# Shaping a nanobody against a GIY-YIG domain protein

The starting design is a nanobody whose three CDR loops lie along a strand and the neighbouring helices of its target, a GIY-YIG domain-containing protein from Gammaproteobacteria.

Target sequence: MTDSKVSANWYVYLVRTPSNALYCGITTDVDRRFQQHCSGKGAKALKGKSPLSLVWSDVAGMNRSDASKIEHRLKRIPKAQKESLVTGDLSLDLLLKTQ

Starting nanobody: QLQLVETGGGLVKPGGSLRLSCVVSGFRIEYFWMAWVRQAPGKELEWVSSIAAVEGLTYYEDSVKGRFTISTDNAKNTLYLQMSSLKPEDTAVYYCARAQNPRSGYAYWGQGTQVTVSS

Folding the sequences together gives this model.
């Protein structure tokens, strides 16, 4: 018997820190996760780095596995390409087609 | 509870000006992409302008460039659209929205405010 669960939309997102860095994460609920980061209850890398800005997000599939692959891809691209996602000069769909 | 409330619409003659306001509660607008979108009768939604205040970025659809100005008053958590040199083709319901990115992905909307440009 296969184990199946109801899938939800997964999102990939970018958070800007005061040091001008971009943090990439995935979640099923961008608002909840962003608030966790802002309150210091999220990623260790973002703790104590307020104020944070949610500068980009997009749908990253219907399950964690697909979203994790996209997160991995985004963590490996140059910052300049992440900046292009933020400005809208590059879309996630286009990025995924070129690799 | 997230709420976006647009005001400032009305009837104006061609060449006139209006300032739209969007008062937001439930989140701080300066930390997100915020947008104005519009829908003319019988038409699809059209992106008008976007701002990410902390990023220092603003964008405008080509037909409104030089005539419209998007801005924020972060202390009042309010988004503005200053419209000048209005044309009949600007007639639409204008919505304030939080966007996932500069031009799309509108997650939260207001109820809209009607702008009518007519002689």
């Amino acid at each position: 018997m296969t184990d199946s669960k109801v899938s939800a939309n997964w999102y990939v997102y970018l958070v800007r820190t005061p040091s001008n860095a971009l943090y990439c994460g995935i979640t099923t609920d961008v608002d909840r996760r962003f608030q966790q980061h802002c309150s210091g209850k999220g990623a260790k890398a973002l703790k104590g780095k307020s104020p944070l800005s949610l500068v980009w997000s997009d749908v990253a599939g219907m399950n964690r596995s697909d979203a994790s692959k996209i997160e991995h891809r985004l963590k490996r691209i140059p910052k300049a390409q992440k900046e292009s996602l933020v400005t809208g000069d590059l879309s996630l769909d286009l990025l995924l087609k070129t690799q | 509870q997230l709420q976006l409330v647009e005001t400032g619409g009305g009837l104006v003659k061609p060449g006139g000006s209006l300032r739209l306001s969007c008062v937001v509660s439930g989140f701080r607008i300066e930390y997100f992409w915020m947008a104005w979108v519009r829908q003319a009768p019988g038409k699809e939604l059209e992106w008008v302008s976007s701002i990410a205040a902390v990023e220092g970025l603003t964008y405008y659809e080509d037909s409104v460039k030089g005539r419209f100005t998007i801005s924020t008053d972060n202390a009042k958590n309010t988004l503005y659209l200053q419209m000048s040199s209005l044309k009949p083709e600007d007639t639409a319901v204008y919505y304030c929205a939080r966007a996932q990115n500069p031009r799309s992905g509108y997650a939260y909307w207001g109820q809209g405010t009607q702008v009518t440009v007519s002689s």

Every structure and outcome here reflects how a prediction model sees the interface, and none is a laboratory measurement. Residues are numbered sequentially along each chain, not by an antibody scheme.

The binder's Y31, W33 and Q100 hydrogen-bond to the target backbone at L54, V55 and S57, while binder F32 rests against target F34 and L54. Salt bridges join binder E55 to target R16 and binder R98 to target D31. Each round makes swaps in the best binder so far, called the parent sequence.

## The CDR1 aromatics and CDR2

Round 1 tries F32Y, adding a hydroxyl to the ring that lies against target F34 and L54. Predicted binding is greatly reduced, and no reliable complex emerges. This nonpolar patch may accommodate a hydroxyl poorly.

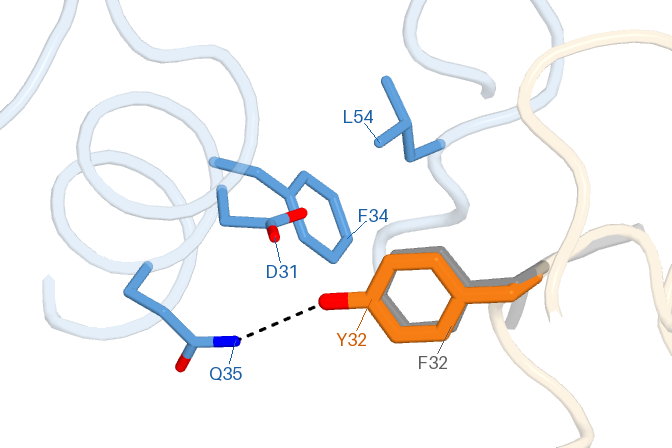
F32Y, with the old side chain in gray, the new one in orange, and target D31, F34, Q35 and L54 in blue. Each close-up shows one of several predicted models, with close polar atoms joined by dashes; a bond that most other predictions lack is treated as absent in the text.

Round 2 combines Y31F and E55Q. Y31 touches target P51 and S53, while E55 pairs with target R16, touches V55 and sits near the like-charged E83. The predicted effect is strongly negative, leaving the binder's placement uncertain. Losing the salt bridge may outweigh any relief from repulsion, though the swaps cannot be separated.

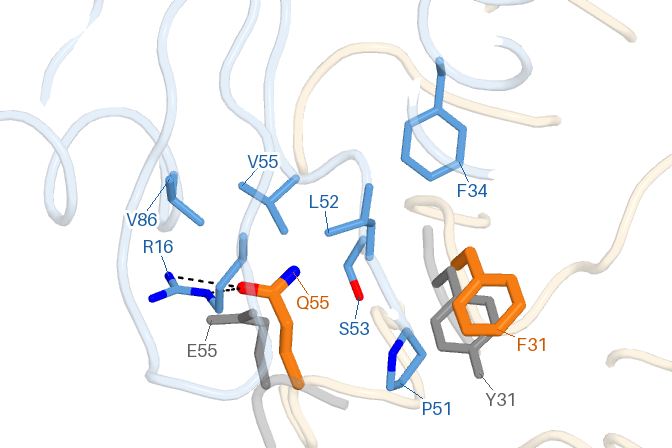
Y31F and E55Q, with target residues including R16, P51, S53 and V55.

In round 3, L57I alters a CDR2 residue that only grazes target T87. The swap is expected to reduce affinity sharply, and gives no dependable pose. So light a contact does not explain the loss.

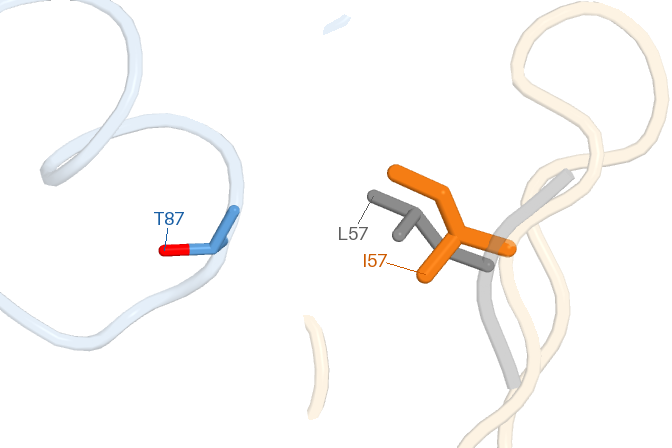
L57I beside target T87.

## The salt bridges

Round 4 makes R98Q and Y108F. Both old residues engage target D31, R98 through its salt bridge and Y108 through a hydrogen bond and side-chain contact. Predicted binding is much reduced, with no trustworthy complex. Removing both the positive charge and the hydroxyl probably leaves the target carboxylate poorly partnered.

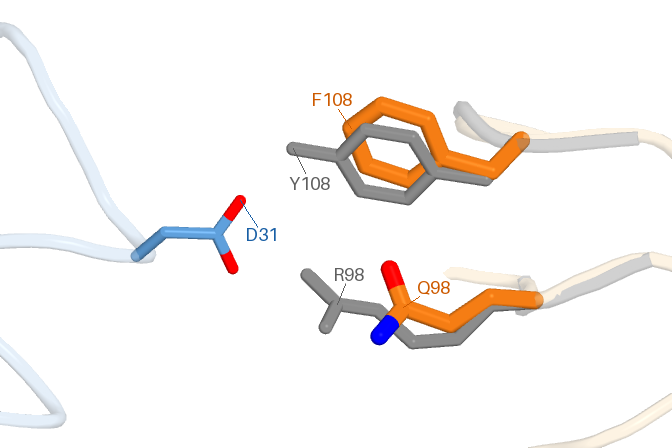
R98Q and Y108F near target D31, overlaid on the parent's pose.

Round 5 pairs E55Q, at the partner of target R16, with G105R, at a CDR3 glycine with no lasting target contact. The predicted effect is strongly negative, and the pose is unresolved. E55Q is shared with round 2, which casts suspicion on the missing charge without proving the case.

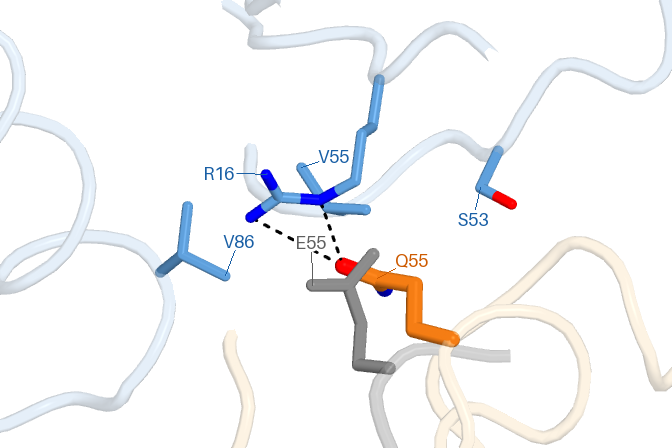
E55Q with target R16, S53, V55 and V86.

## The hydrophobic patch and CDR3

Round 6 tests F32L, replacing the ring against target F34 and L54 with a smaller aliphatic group. Predicted binding is reduced. Leucine reaches both residues, but binder Y108 loses its hydrogen bond to target D31, and binder E55 no longer sits close to target E83. A smaller side chain may seat the whole binder differently.

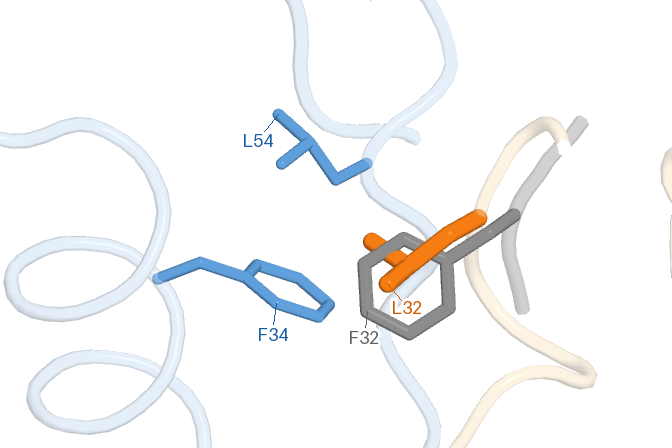
F32L against target F34 and L54.

In round 7, N101T changes a residue in faint contact with target W56 and S57. A large reduction in affinity is expected, and the binder cannot be placed reliably. Threonine branches close to the backbone and might distort the loop, but the contacts offer no clear cause.

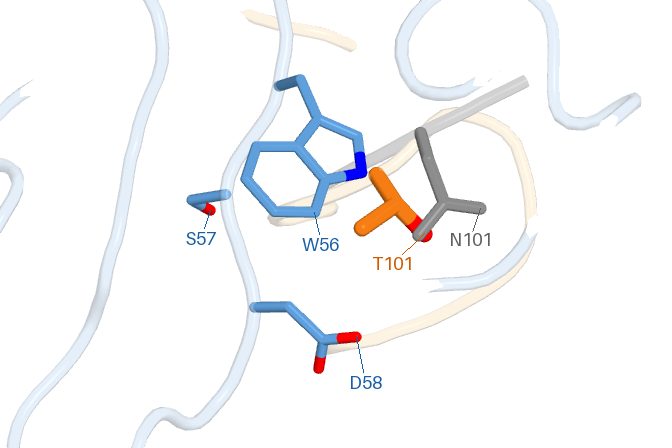
N101T beside target W56, S57 and D58.

Round 8 joins F32I, at the target's F34 and L54 patch, to R98S, at the bridge to target D31. The predicted effect is strongly negative, with no settled pose. The lost ring, the lost charge or both could be responsible.

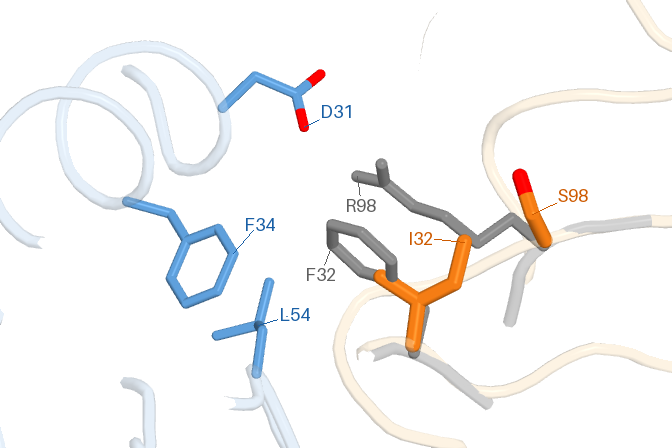
F32I and R98S overlaid on the parent's pose, with target D31, F34 and L54.

Round 9 changes that partner of target D31 alone, with R98H. Predicted binding is greatly reduced, and the complex is uncertain. Histidine is shorter than arginine and mostly neutral, so it probably cannot sustain the bridge. The starting design is still the parent sequence.

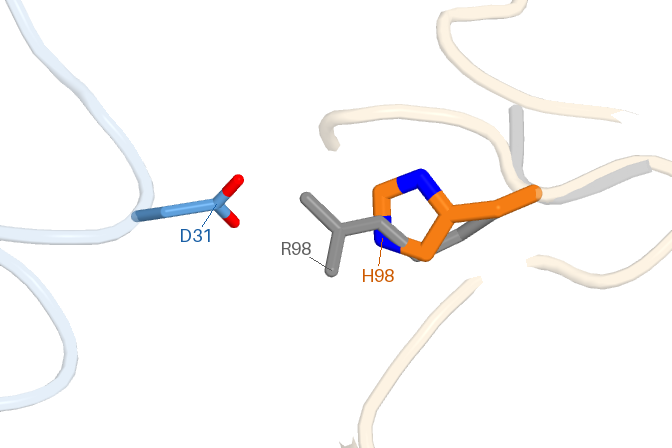
R98H near target D31, overlaid on the parent's pose.

## CDR3 along the target strand

Round 10 makes Q100L, at a residue whose backbone hydrogen-bonds to that of target S57. Predicted binding is greatly improved, and this variant becomes the parent sequence. L100 keeps the bond, adds another from its backbone to S57, and contacts target Y11.

Its neighbours adjust too. Binder N101 now lies against target W56 and bonds to the S57 backbone, while binder R103 bonds to the backbone of target G88 and binder P102 loses contact with G88. Leucine may help the loop settle along the strand, which would explain how a nonpolar swap can bring new hydrogen bonds.

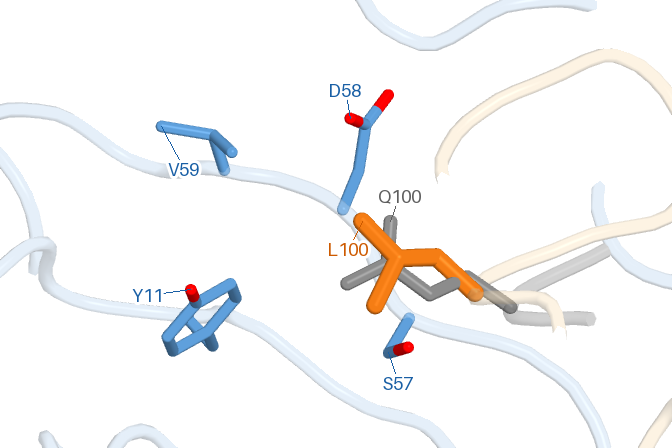
Q100L with target Y11, S57, D58 and V59.

Round 11 tries G105R alone, at the glycine without a steady target partner. The swap is expected to reduce affinity and is dropped. Yet the arginine forms a salt bridge with target D58 and touches V59, and binder L100 gains contact with D58. These gains do not explain the outcome; perhaps the loop benefits from glycine's flexibility.

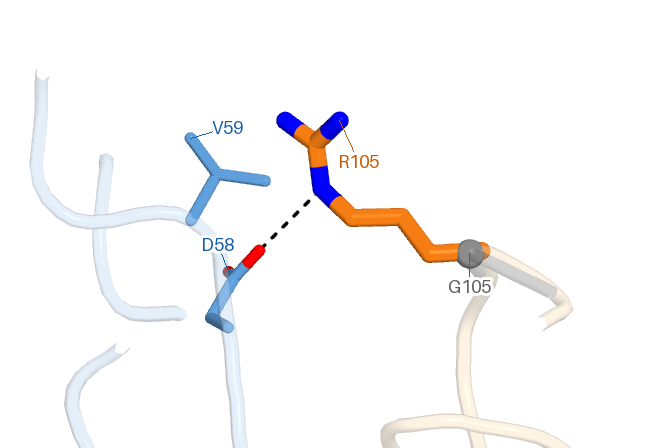
G105R beside target D58 and V59.

In round 12, L100G removes the side chain from the residue that touches target Y11 and bonds to S57. The predicted effect is strongly negative, and no credible pose remains. Glycine can still make backbone hydrogen bonds, so a side chain may be needed to hold them in position.

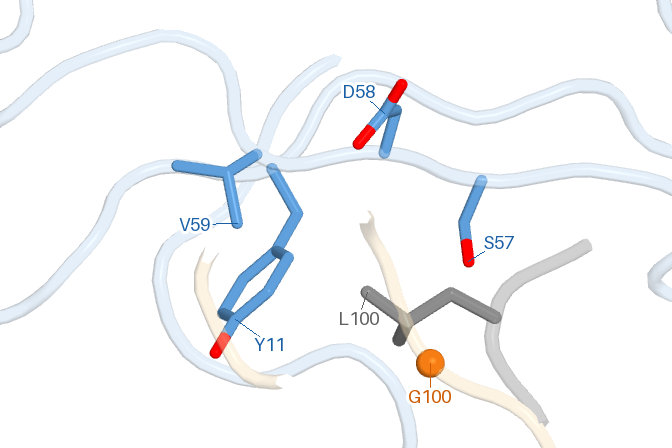
L100G overlaid on the parent's pose, with target Y11, S57, D58 and V59.

Round 13 replaces the same leucine, beside target Y11 and S57, through L100K. Predicted binding is sharply reduced, with the binder's position in doubt. Bulk alone seems insufficient, and a flexible, charged chain may suit this site poorly.

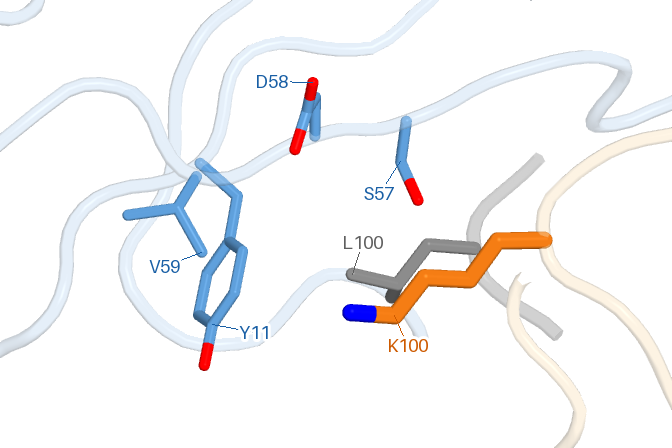
L100K with target Y11, S57, D58 and V59.

Round 14 combines N101L and R103Y. N101 touches target W56 and bonds to the S57 backbone, while R103 bonds to the backbone of target G88 and touches G88 and S91. The pair is expected to reduce affinity greatly, and yields no reliable arrangement. Leucine cannot replace asparagine's side-chain hydrogen bond, and tyrosine may not reproduce arginine's, so either could contribute.

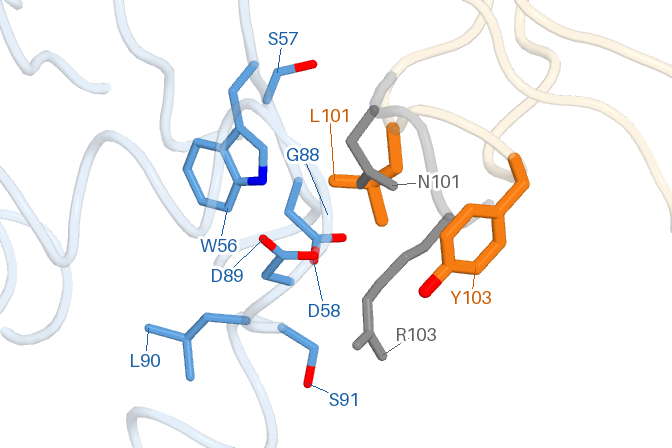
N101L and R103Y overlaid on the parent's pose, with target residues including W56, S57, G88 and S91.

Round 15 introduces R98Y at the bridge to target D31 and L100Y beside target Y11 and S57. The predicted effect is strongly negative, again without a dependable complex. The missing charge fits the earlier swaps at position 98, though two large rings might also crowd the loop.

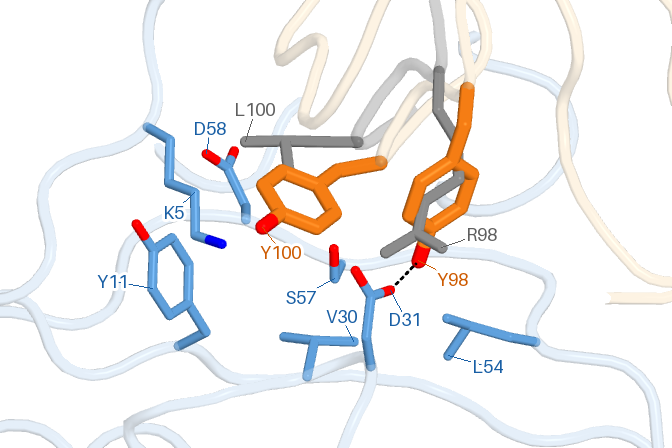
R98Y and L100Y, with target residues including Y11, D31 and S57.

## CDR1 and its surroundings

Round 16 makes Y31I and Y108F. In the parent sequence, Y31 touches target F34, P51 and S53 and shares a backbone bond with L54, while Y108 touches and bonds to target D31. Predicted binding is greatly reduced. I31 loses target P51 but keeps its other contacts, and F108 only brushes target D31. Both the smaller side chain and the missing hydroxyl are plausible causes.

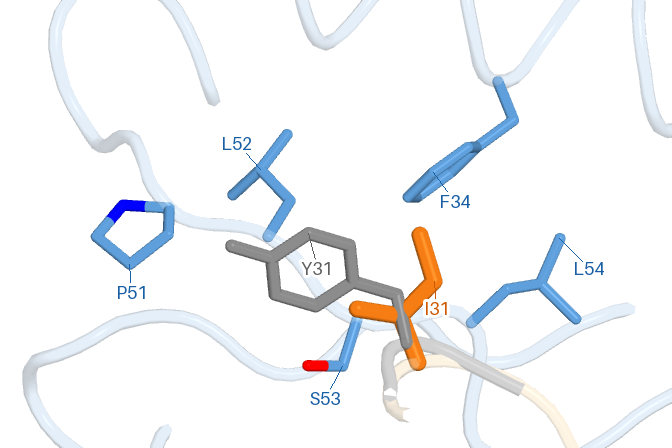
Y31I with target F34, P51, L52, S53 and L54.

Round 17 pairs Y31F, at the same ring against target F34, P51 and S53, with V54N, at a CDR2 residue that skims target S53. Predicted binding is improved, and both swaps enter the parent sequence. F31 keeps the tyrosine's contacts, N54 remains peripheral, and binder L100 loses its contact with target Y11.

The contacts do not explain the gain, and neither swap can take sole credit. The result does suggest that the hydroxyl at position 31 and the contact with target Y11 are dispensable, and it adds to the suspicion that E55Q drove the loss in round 2.

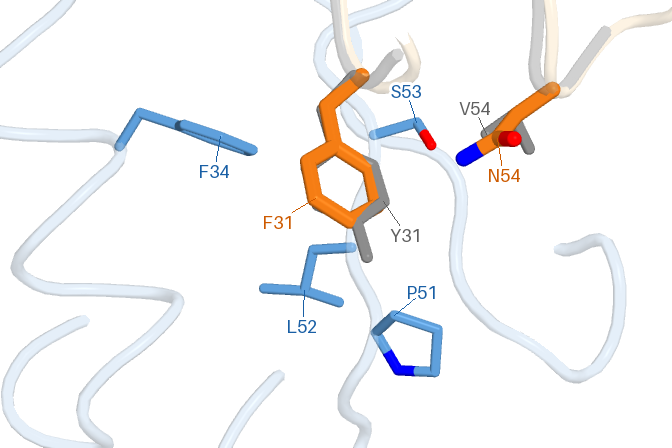
Y31F and V54N with target F34, P51, L52 and S53.

Round 18 combines I29L, at a residue with no persistent target contact, and F32Y, at the ring against target F34 and L54. The predicted effect is strongly negative, so the parent sequence stays. L29 gains no steady partner and Y32 keeps both contacts, but binder Y108 no longer rests against target D31. Round 1 makes F32Y the likelier cause, although I29L may contribute.

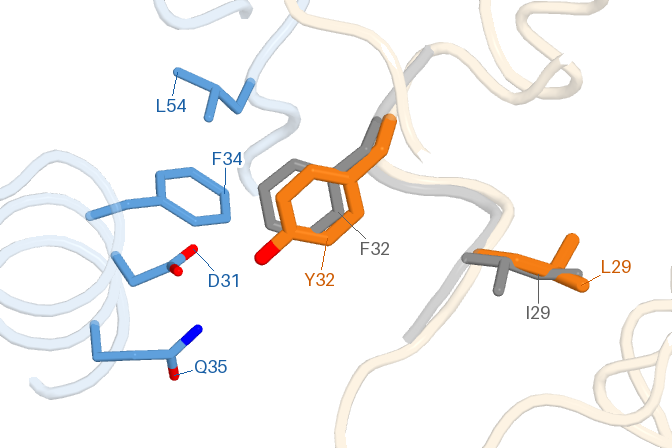
I29L and F32Y with target D31, F34, Q35 and L54.

## The whole interface

The best design carries Y31F, V54N and Q100L. Its interface is modelled with confidence, and its predicted binding is greatly improved over the start.

Final sequence: QLQLVETGGGLVKPGGSLRLSCVVSGFRIEFFWMAWVRQAPGKELEWVSSIAANEGLTYYEDSVKGRFTISTDNAKNTLYLQMSSLKPEDTAVYYCARALNPRSGYAYWGQGTQVTVSS

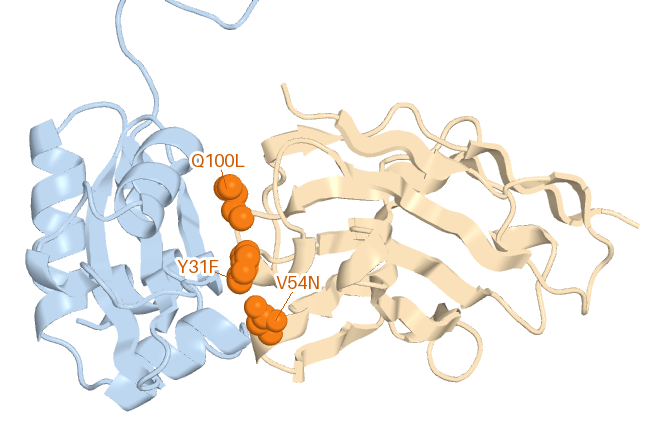
The final complex, with the target in pale blue, the binder in pale orange and the side chains that differ from the start as orange spheres.

The predictions favor a binder that hydrogen-bonds along the target strand from L54 to S57, using positions 31, 33, 100 and 101. At 100 they favor leucine over glutamine, glycine or lysine, and at 101 they favor keeping asparagine. Against the target's F34 patch they favor aromatic rings at binder positions 31 and 32, with phenylalanine at 32 preferred to tyrosine or leucine.

Around this core, the favored designs keep R98 and Y108 facing target D31, and E55 facing target R16. Of these three, only R98 is tested alone. In the final model, binder L57, Y59 and P102 also gather around target T87.

The swaps to avoid are those that neutralize either salt bridge, add a hydroxyl at binder position 32, or introduce the β-branched residues of L57I and N101T. Glycine is also favored over arginine at 105, where even an added salt bridge comes with reduced predicted binding.